Fitting a nanobody to a PadR family protein

The site on this target sets exposed tyrosine and proline rings among charged side chains, many of them lysine and arginine. A binder has to cover the nonpolar surface without stripping water from charges it cannot pair. The target is a transcription regulator PadR N-terminal domain-containing protein from Erysipelotrichaceae.

Target sequence: MPKKDHSKKNAFFKLELLVLSALRRQDYYGYEISGIIREHTHGMFDIKDGVLYPLLYRLEQSGYISSFTRTVRNRKRVYYHLESKGISYLDQLIVEYQSRISIIDEFIQWSKQGIEADQPK

Starting nanobody: EVQLLESGGGEVQPGGSLRLSCAASGFTVGTSIMSWYRQAPGKQREWVSVIFPDGRTFYAESVKGRFTISRDNAKNTLYLQMSSLRAEDTAVYYCAKTEEYDDYYYFYWGQGTLVTVKP

Computed backbone of the complex, before any changes:
């Protein structure tokens, strides 16, 4: 009998924020993308290939990225490029993330002020 | 209902070859992102290969050049041709359909087929 399972996406931001941010720096082939993210997030985010490749496929189908093949050291590799539509989407993702962080910070500040406040009559 | 049934596993000598099959029902293999995974005893399940609906294929570095993922859309069947097998390839191999909806990544797995590469 086949098994089904699932993993919940990050509630604070979509993984494509990290992938598109990496591609904003330069074109990369698939394996490099996860490595760049892992390195520059100090190991905090390590996107597995089984999640990464379907994500790349979806981003390409949506027109946010494109792909091309290059031969490097006698091996064909598929590179990905961030398109203008993808830059717009990335900017939206960044704004959404920053808004969520700001709202959470406001709530935390509210909770501290409410605890310290004297009750006037 | 999504169903996946792997077969073709067995025992093989180092340097040998095997072809794994995955009969699928409840969905169309040719329009799906299809993958192979494997799990060695005491290890986490690891990704091996993927084939996209457009026919492009990608491989883990550890199997690149030795394994070939393919499909027969008329039979709704996924394949993994394994060659130059090594002891570290010993594992249960799983066919997988991966979907992404809303807040979740979904994985549909077969029961697996055991590949043993004898020393």
């Amino acid at each position: 009998m086949p098994k089904k399972d699932h993993s919940k996406k990050n509630a604070f931001f979509k993984l494509e924020l990290l992938v598109l941010s990496a591609l904003r720096r330069q074109d990369y082939y698939g394996y490099e993308i996860s490595g760049i993210i892992r390195e520059h997030t100090h190991g905090m985010f390590d996107i597995k290939d089984g999640v990464l490749y379907p994500l790349l496929y979806r981003l390409e189908q949506s027109g946010y990225i494109s792909s091309f093949t290059r031969t490097v050291r006698n091996r064909k590799r598929v590179y990905y490029h961030l398109e203008s539509k993808g830059i717009s989407y990335l900017d939206q993702l960044i704004v959404e993330y920053q808004s969520r962080i700001s709202i959470i910070d406001e709530f935390i500040q509210w909770s501290k002020q409410g605890i310290e406040a004297d009750q006037p009559k | 209902e999504v169903q996946l049934l792997e077969s073709g596993g067995g025992e093989v000598q180092p340097g040998g070859s095997l072809r794994l099959s995955c009969a699928a029902s409840g969905f169309t293999v040719g329009t799906s992102i299809m993958s192979w995974y494997r799990q060695a005893p005491g290890k986490q399940r690891e990704w091996v290969s993927v084939i996209f609906p457009d026919g492009r294929t990608f491989y883990a570095e550890s199997v690149k050049g030795r394994f070939t993922i393919s499909r027969d859309n008329a039979k709704n069947t996924l394949y993994l041709q394994m060659s130059s097998l090594r002891a570290e390839d010993t594992a249960v191999y799983y066919c997988a359909k991966t979907e992404e909806y809303d807040d979740y990544y979904y994985f549909y797995w077969g029961q697996g087929t055991l590949v043993t590469v004898k020393p």

Every structure and outcome here comes from computation, and none from a laboratory measurement. Numbering runs sequentially along each chain and follows no antibody scheme. Target residues are identified as such, and all others belong to the nanobody.

In the starting model, the CDR1 and CDR2 loops and nearby framework cover target Tyr53, Pro54 and Tyr57, while CDR3 runs along the target's N-terminal segment. Each variant is made from, and compared with, the best design so far, called the parent sequence.

1. What does P53I+Y101L do, when Pro53 in CDR2 rests on target Tyr57 and Tyr101 in CDR3 has no steady partner? Predicted affinity is far lower, and the parent sequence stays. The variant cannot be placed reliably on the target. Proline restricts the backbone and may help shape CDR2, but either substitution could be responsible.

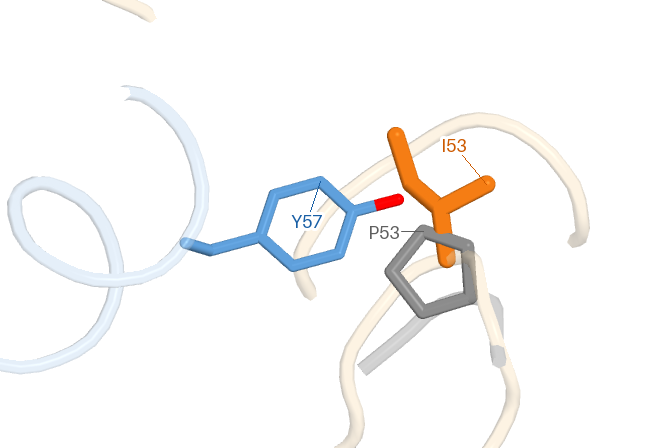
P53I beside target Tyr57, with the old side chain in gray, the new one in orange and the target in blue. Only one of the repeated predictions is pictured each time, with dashes for its possible hydrogen bonds; a bond that most other predictions lack is treated as absent in the text.

2. Arg56 in CDR2 forms a salt bridge with target Glu60 and a hydrogen bond to target Ser67, so how does R56H fare? Computed binding goes down sharply, and no dependable bound arrangement emerges. Histidine is shorter and mostly neutral, so it probably cannot replace arginine's reach or charge.

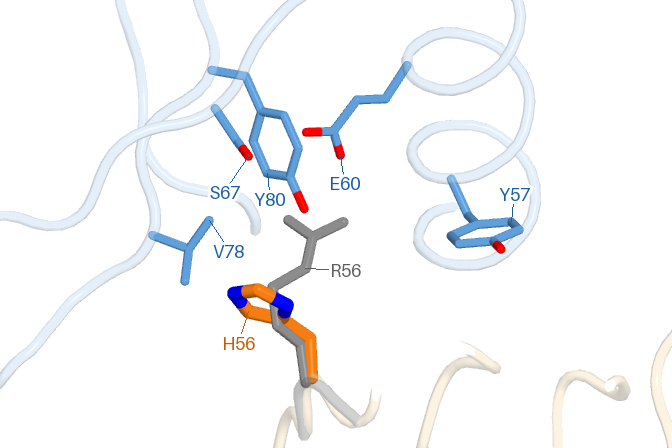
R56H laid onto the parent sequence's pose, near target Tyr57, Glu60 and Ser67.

3. What follows from D54L, at a CDR2 aspartate that only grazes target Tyr57? The substitution is predicted to destabilize the complex greatly, leaving its geometry uncertain. So faint a contact does not explain the loss. Aspartate often supports tight turns, and it may do that here.

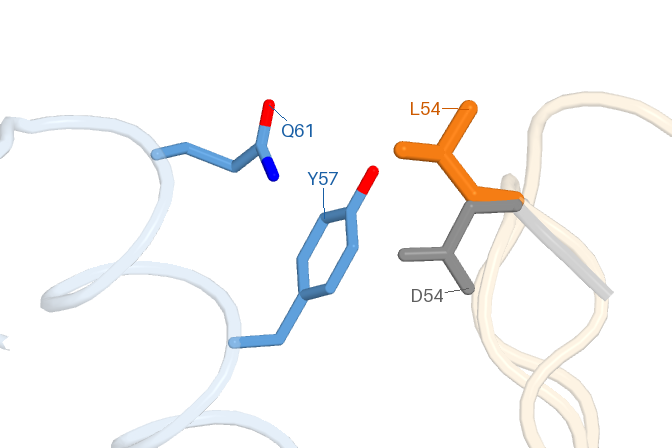
D54L overlaid on the parent sequence's pose, with target Tyr57 and Gln61.

4. How does the complex respond to F107H, where Phe107 in CDR3 shares a backbone hydrogen bond with target Asp5? Predicted affinity is much lower, with no trustworthy placement of the nanobody. Histidine has the same backbone groups, so that bond alone offers no explanation. A more polar ring may change how the loop sits.

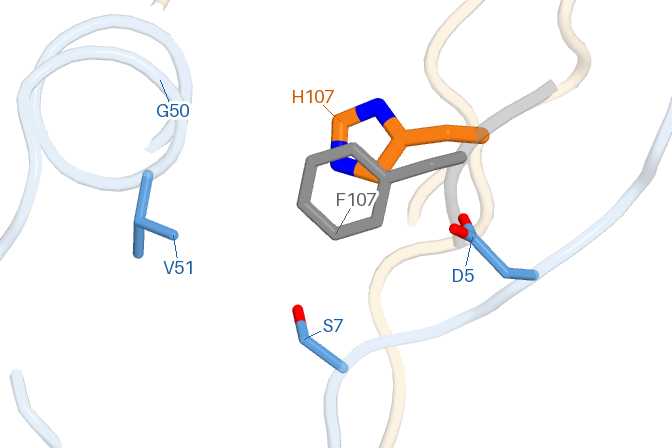
F107H with target Asp5, Ser7, Gly50 and Val51.

5. Phe52 in CDR2 lies against target Tyr53 and Tyr57, and Tyr106 in CDR3 against target Lys4 and His6, so what does F52L+Y106H bring? Computed binding goes up, and this variant becomes the parent sequence. Leu52 keeps only target Tyr57, His106 keeps only target His6, and Tyr105 leaves target Leu15. Smaller side chains may fit more comfortably despite touching less, though this variant cannot separate their effects.

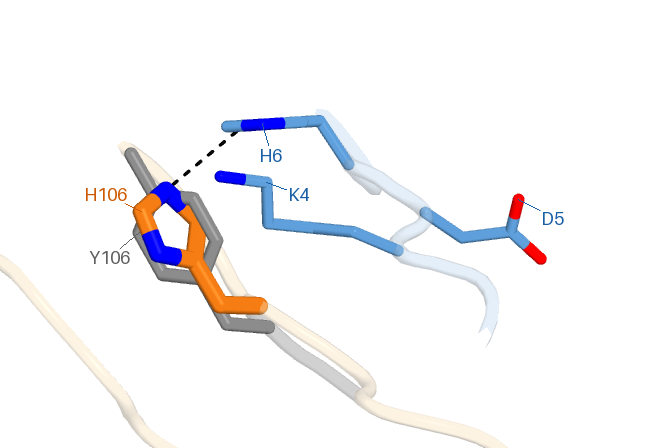
Y106H with target Lys4, Asp5 and His6.

6. What happens with V50F+D103Q, given that Val50 in CDR2 touches target Tyr53 and Asp103 in CDR3 pairs its backbone with that of target Lys9? The pair is predicted to destabilize the complex severely, and its new contacts cannot be assigned. Phenylalanine could crowd target Tyr53, while glutamine removes a negative charge near several target lysines. Either or both may matter.

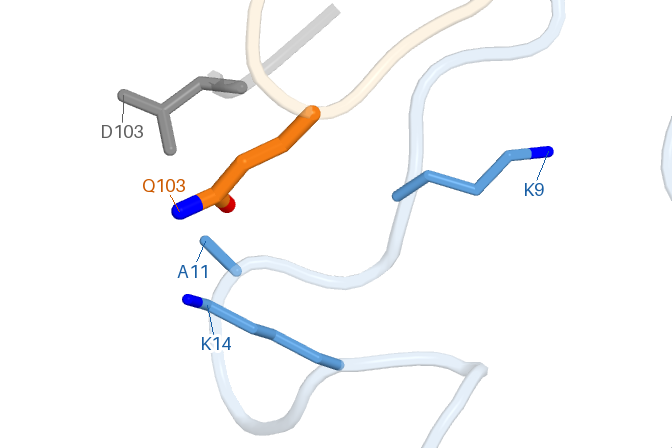
D103Q with target Lys9, Ala11 and Lys14.

7. With Leu52 resting on target Tyr57, what is the effect of the reversal L52F? Predicted affinity is lower, so leucine stays. Phenylalanine again reaches both target Tyr53 and Tyr57, which shows that more contact need not mean a better fit. Because His106 is unchanged, this variant isolates a benefit from Leu52, perhaps because it fits more easily beside the target's rings.

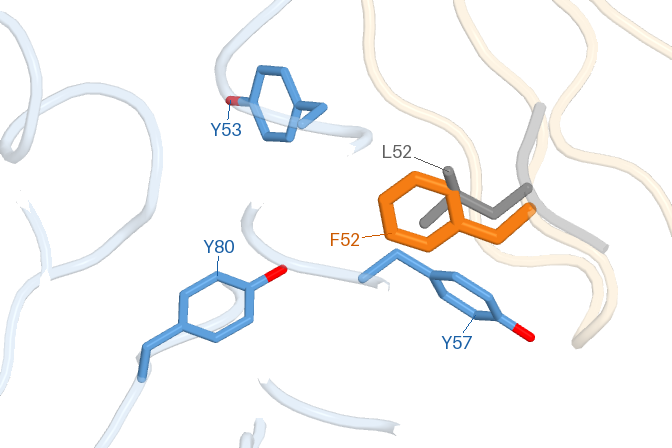
L52F with target Tyr53, Tyr57 and Tyr80.

8. How does L52Q+F58I compare, when Leu52 meets target Tyr57 and Phe58, also in CDR2, covers target Tyr53 and Val78? Computed binding goes down steeply, and the model gives no reliable complex. Making one side chain polar and shrinking the other plausibly weakens their shared nonpolar surface, although neither can be blamed individually.

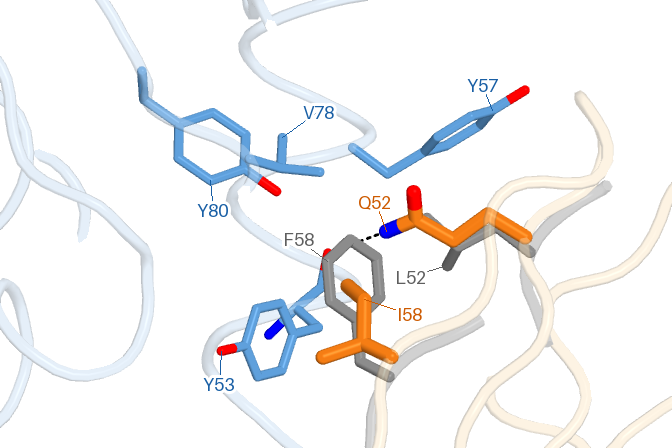
L52Q+F58I with target Tyr53, Tyr57, Val78 and Tyr80.

9. Tyr104 in CDR3 leans on target Lys8, so what does Y104E do? It is predicted to stabilize the complex and is carried forward. Glu104 lies against target Lys9 instead. A negative side chain probably suits this lysine-rich stretch better than an aromatic ring does.

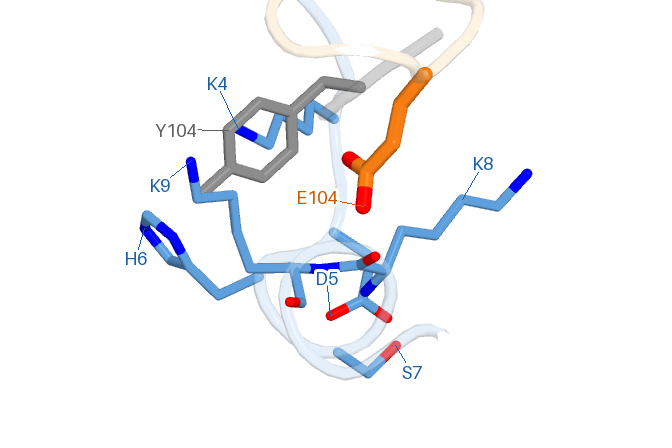
Y104E beside the target segment from Lys4 to Lys9.

10. In CDR3, Tyr105 now contacts target Val51, Pro54 and Leu55 and hydrogen-bonds to target Arg58, while Tyr108 just brushes target Pro2. What comes of Y105F+Y108I? Predicted affinity is higher, and both substitutions join the parent sequence. Phe105 sits on target Pro54 and Leu55, and Ile108 has no lasting contact. Asp103 stops packing against target Lys14, as does His106 against target Lys4. The nonpolar patch may prefer a ring without a hydroxyl, but the effect of Y105F is not isolated.

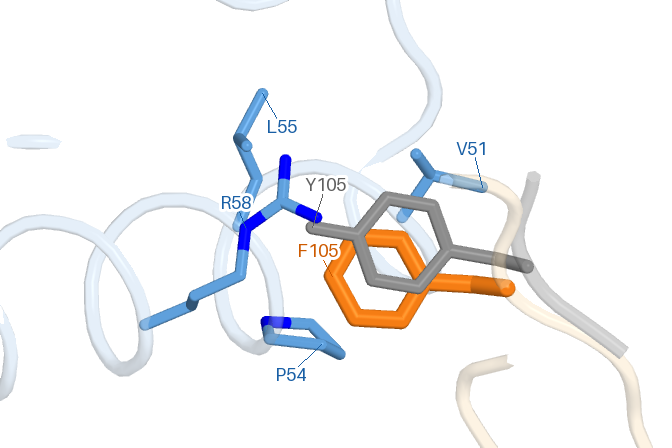
Y105F with target Val51, Pro54, Leu55 and Arg58.

11. What does P53D change, with Pro53 still lying on target Tyr57? Computed binding goes down, and proline is kept. Asp53 holds the same contact and Asp54 also settles against that tyrosine, but Asp103 loses the salt bridge it now makes to target Lys14 in the parent sequence. A looser, more charged CDR2 may shift the wider interface.

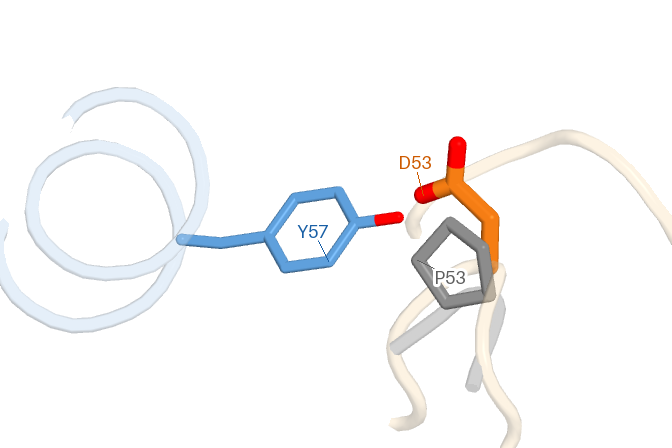
P53D with target Tyr57.

12. Leu52 continues to touch target Tyr57, so how does L52F behave now that CDR3 has changed? Predicted affinity is again lower. Phe52 reaches target Tyr53, Pro54 and Tyr57, yet Val50 loses target Tyr53 and Asp103 loses its bridge to target Lys14. The larger ring seems to gain contacts at the expense of other positions.

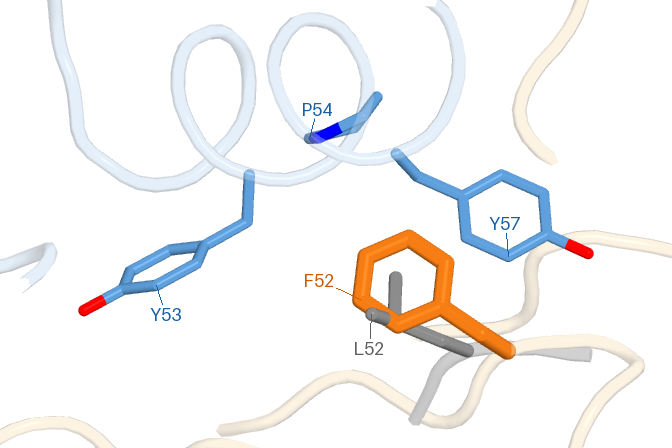
L52F with target Tyr53, Pro54 and Tyr57.

13. What is the result of F58R, which replaces the ring covering target Tyr53 and Val78? The substitution is predicted to destabilize the complex. Arg58 keeps both contacts and adds a hydrogen bond to target Tyr80, while Val50 parts from target Tyr53. The new bond probably does not repay the cost of putting a charge on a largely nonpolar surface.

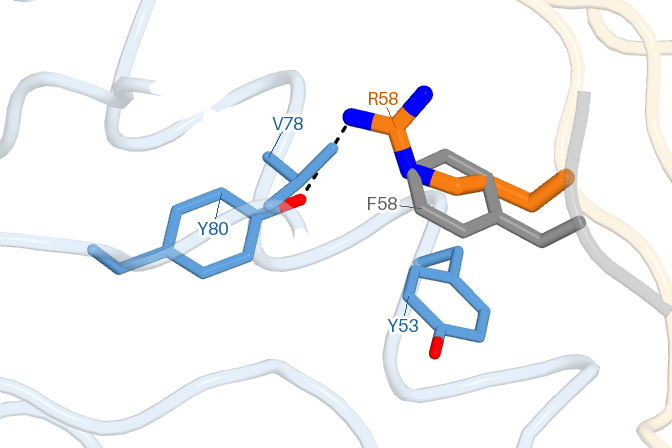
F58R with target Tyr53, Val78 and Tyr80.

14. Glu100 in CDR3 packs against target Arg58 and forms a salt bridge with it, while Phe107 now only skims target Gly50 and Val51. How does E100Q+F107I fare? Computed binding goes down. Gln100 keeps the packing without the bridge, Ile107 has no steady partner, and Asp103 gains packing against target Lys14. The lost charge is a tempting explanation, but Phe107 could equally matter by supporting the loop.

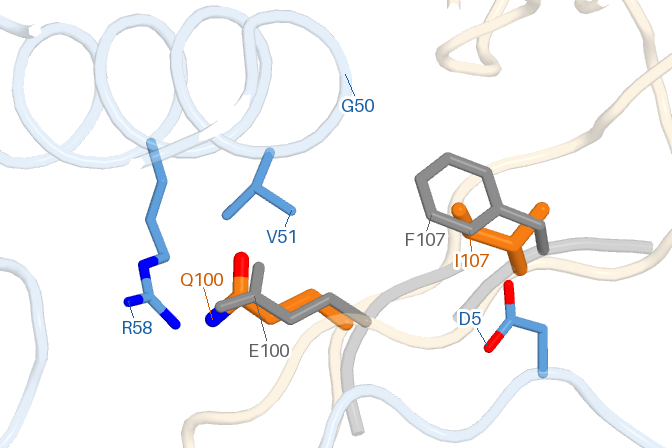
E100Q+F107I with target Asp5, Gly50, Val51 and Arg58.

15. What about E100Y alone, at the same glutamate paired with target Arg58? Predicted affinity is essentially unchanged, and the parent sequence keeps Glu100. Tyr100 lies against the arginine without a salt bridge, so that bridge is replaceable. An aromatic ring may compensate through its attraction to the positive charge.

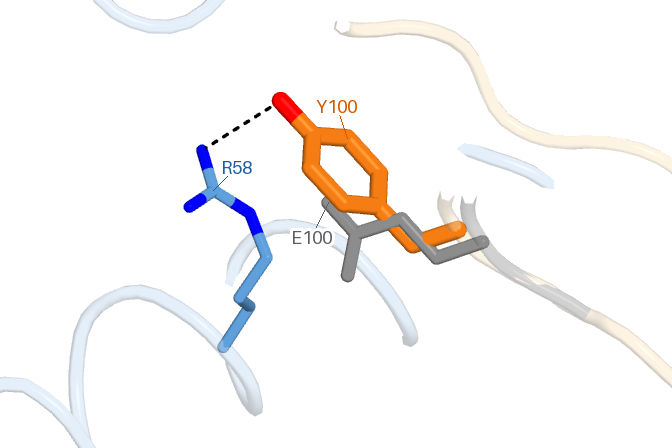
E100Y with target Arg58.

16. With Leu52 on target Tyr57 and Asp103 bridged to target Lys14, what does L52V+D103Y do? Computed binding goes down by a wide margin. Val52 still touches target Tyr57, whereas Tyr103 finds no stable contact. The missing charge pair is a plausible cause, although the shorter, branched valine may contribute.

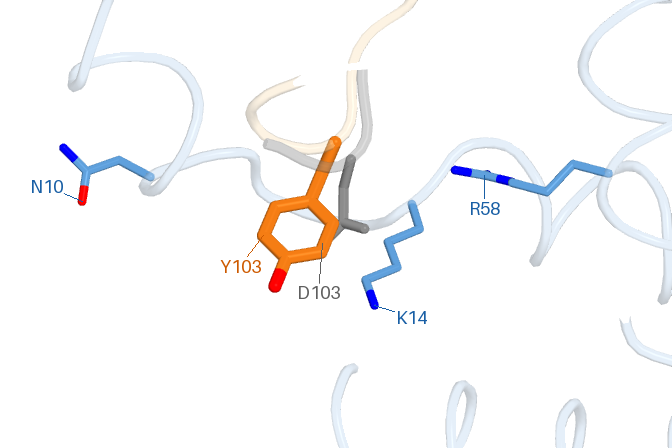
D103Y with target Asn10, Lys14 and Arg58.

17. Asp54 makes only glancing contact with target Tyr57, so what follows from D54R? Predicted affinity is lower. Arg54 lightly touches target Gln61 and Arg56 gains contact with target Val78, but the bridge from Asp103 to target Lys14 disappears. Since leucine also does poorly here, aspartate may serve the loop's shape more than the interface directly.

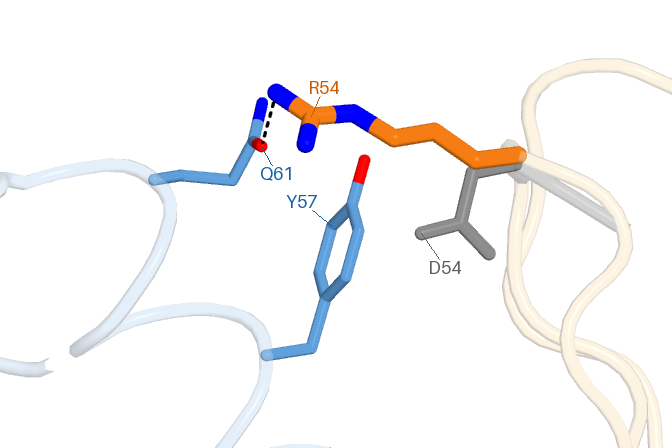
D54R with target Tyr57 and Gln61.

18. What does F58Y+F105Y do by adding hydroxyls to Phe58, on target Tyr53 and Val78, and Phe105, on target Pro54 and Leu55? The pair is predicted to destabilize the complex greatly and is not kept. Tyr58 retains target Tyr53 but trades target Val78 for a hydrogen bond to target Tyr80, and Tyr105 adds target Val51 to its contacts. Partly burying the hydroxyls may cost more than these contacts return, though each one's share is unknown.

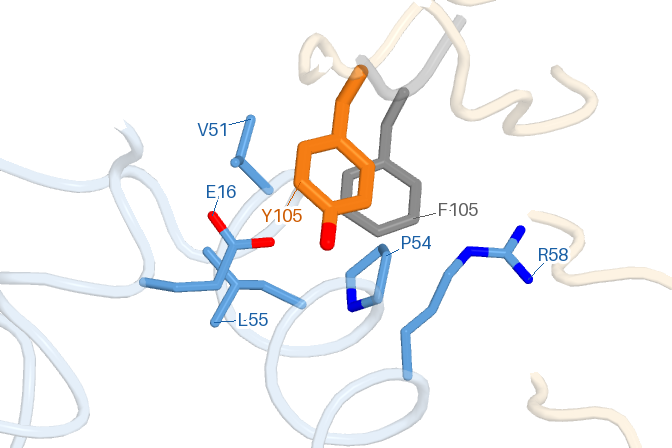
F105Y with target Glu16, Val51, Pro54, Leu55 and Arg58.

The best design overall is variant 10, which carries F52L+Y104E+Y105F+Y106H+Y108I. Its predicted affinity is far higher than that of the starting nanobody, and its interface is modelled with confidence.

Final nanobody: EVQLLESGGGEVQPGGSLRLSCAASGFTVGTSIMSWYRQAPGKQREWVSVILPDGRTFYAESVKGRFTISRDNAKNTLYLQMSSLRAEDTAVYYCAKTEEYDDEFHFIWGQGTLVTVKP

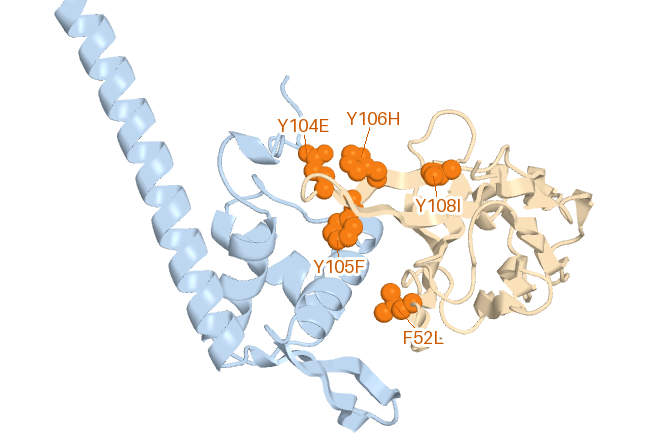
The whole final complex, with the target in pale blue, the nanobody in pale orange and the side chains that differ from the start as orange spheres.

The predictions favor a closely fitted nonpolar surface over the target's helical face. Trp47, Val50 and Phe58 cover target Tyr53, Leu52 and Pro53 meet target Tyr57, and Ile33, Thr98 and Phe105 gather on target Pro54. Single substitutions support leucine over phenylalanine at 52, proline over aspartate at 53 and phenylalanine over arginine at 58. Support for Val50 and Phe105 comes only from paired substitutions, and Ile33, Trp47 and Thr98 are untested.

Around that surface, the predictions favor complementary charges. In the final model, salt bridges join Arg56 to target Glu60, Asp103 to target Lys14, Glu104 to target Lys9 and Glu100 to target Arg58, although tyrosine does about as well at position 100. Asp54 and Phe107 appear worth keeping despite their faint contacts. The changes to avoid are extra bulk at 52, charge or added polarity within the nonpolar patch, and loss of the long positive side chain at 56. An added contact or hydrogen bond does not by itself raise predicted affinity against this target.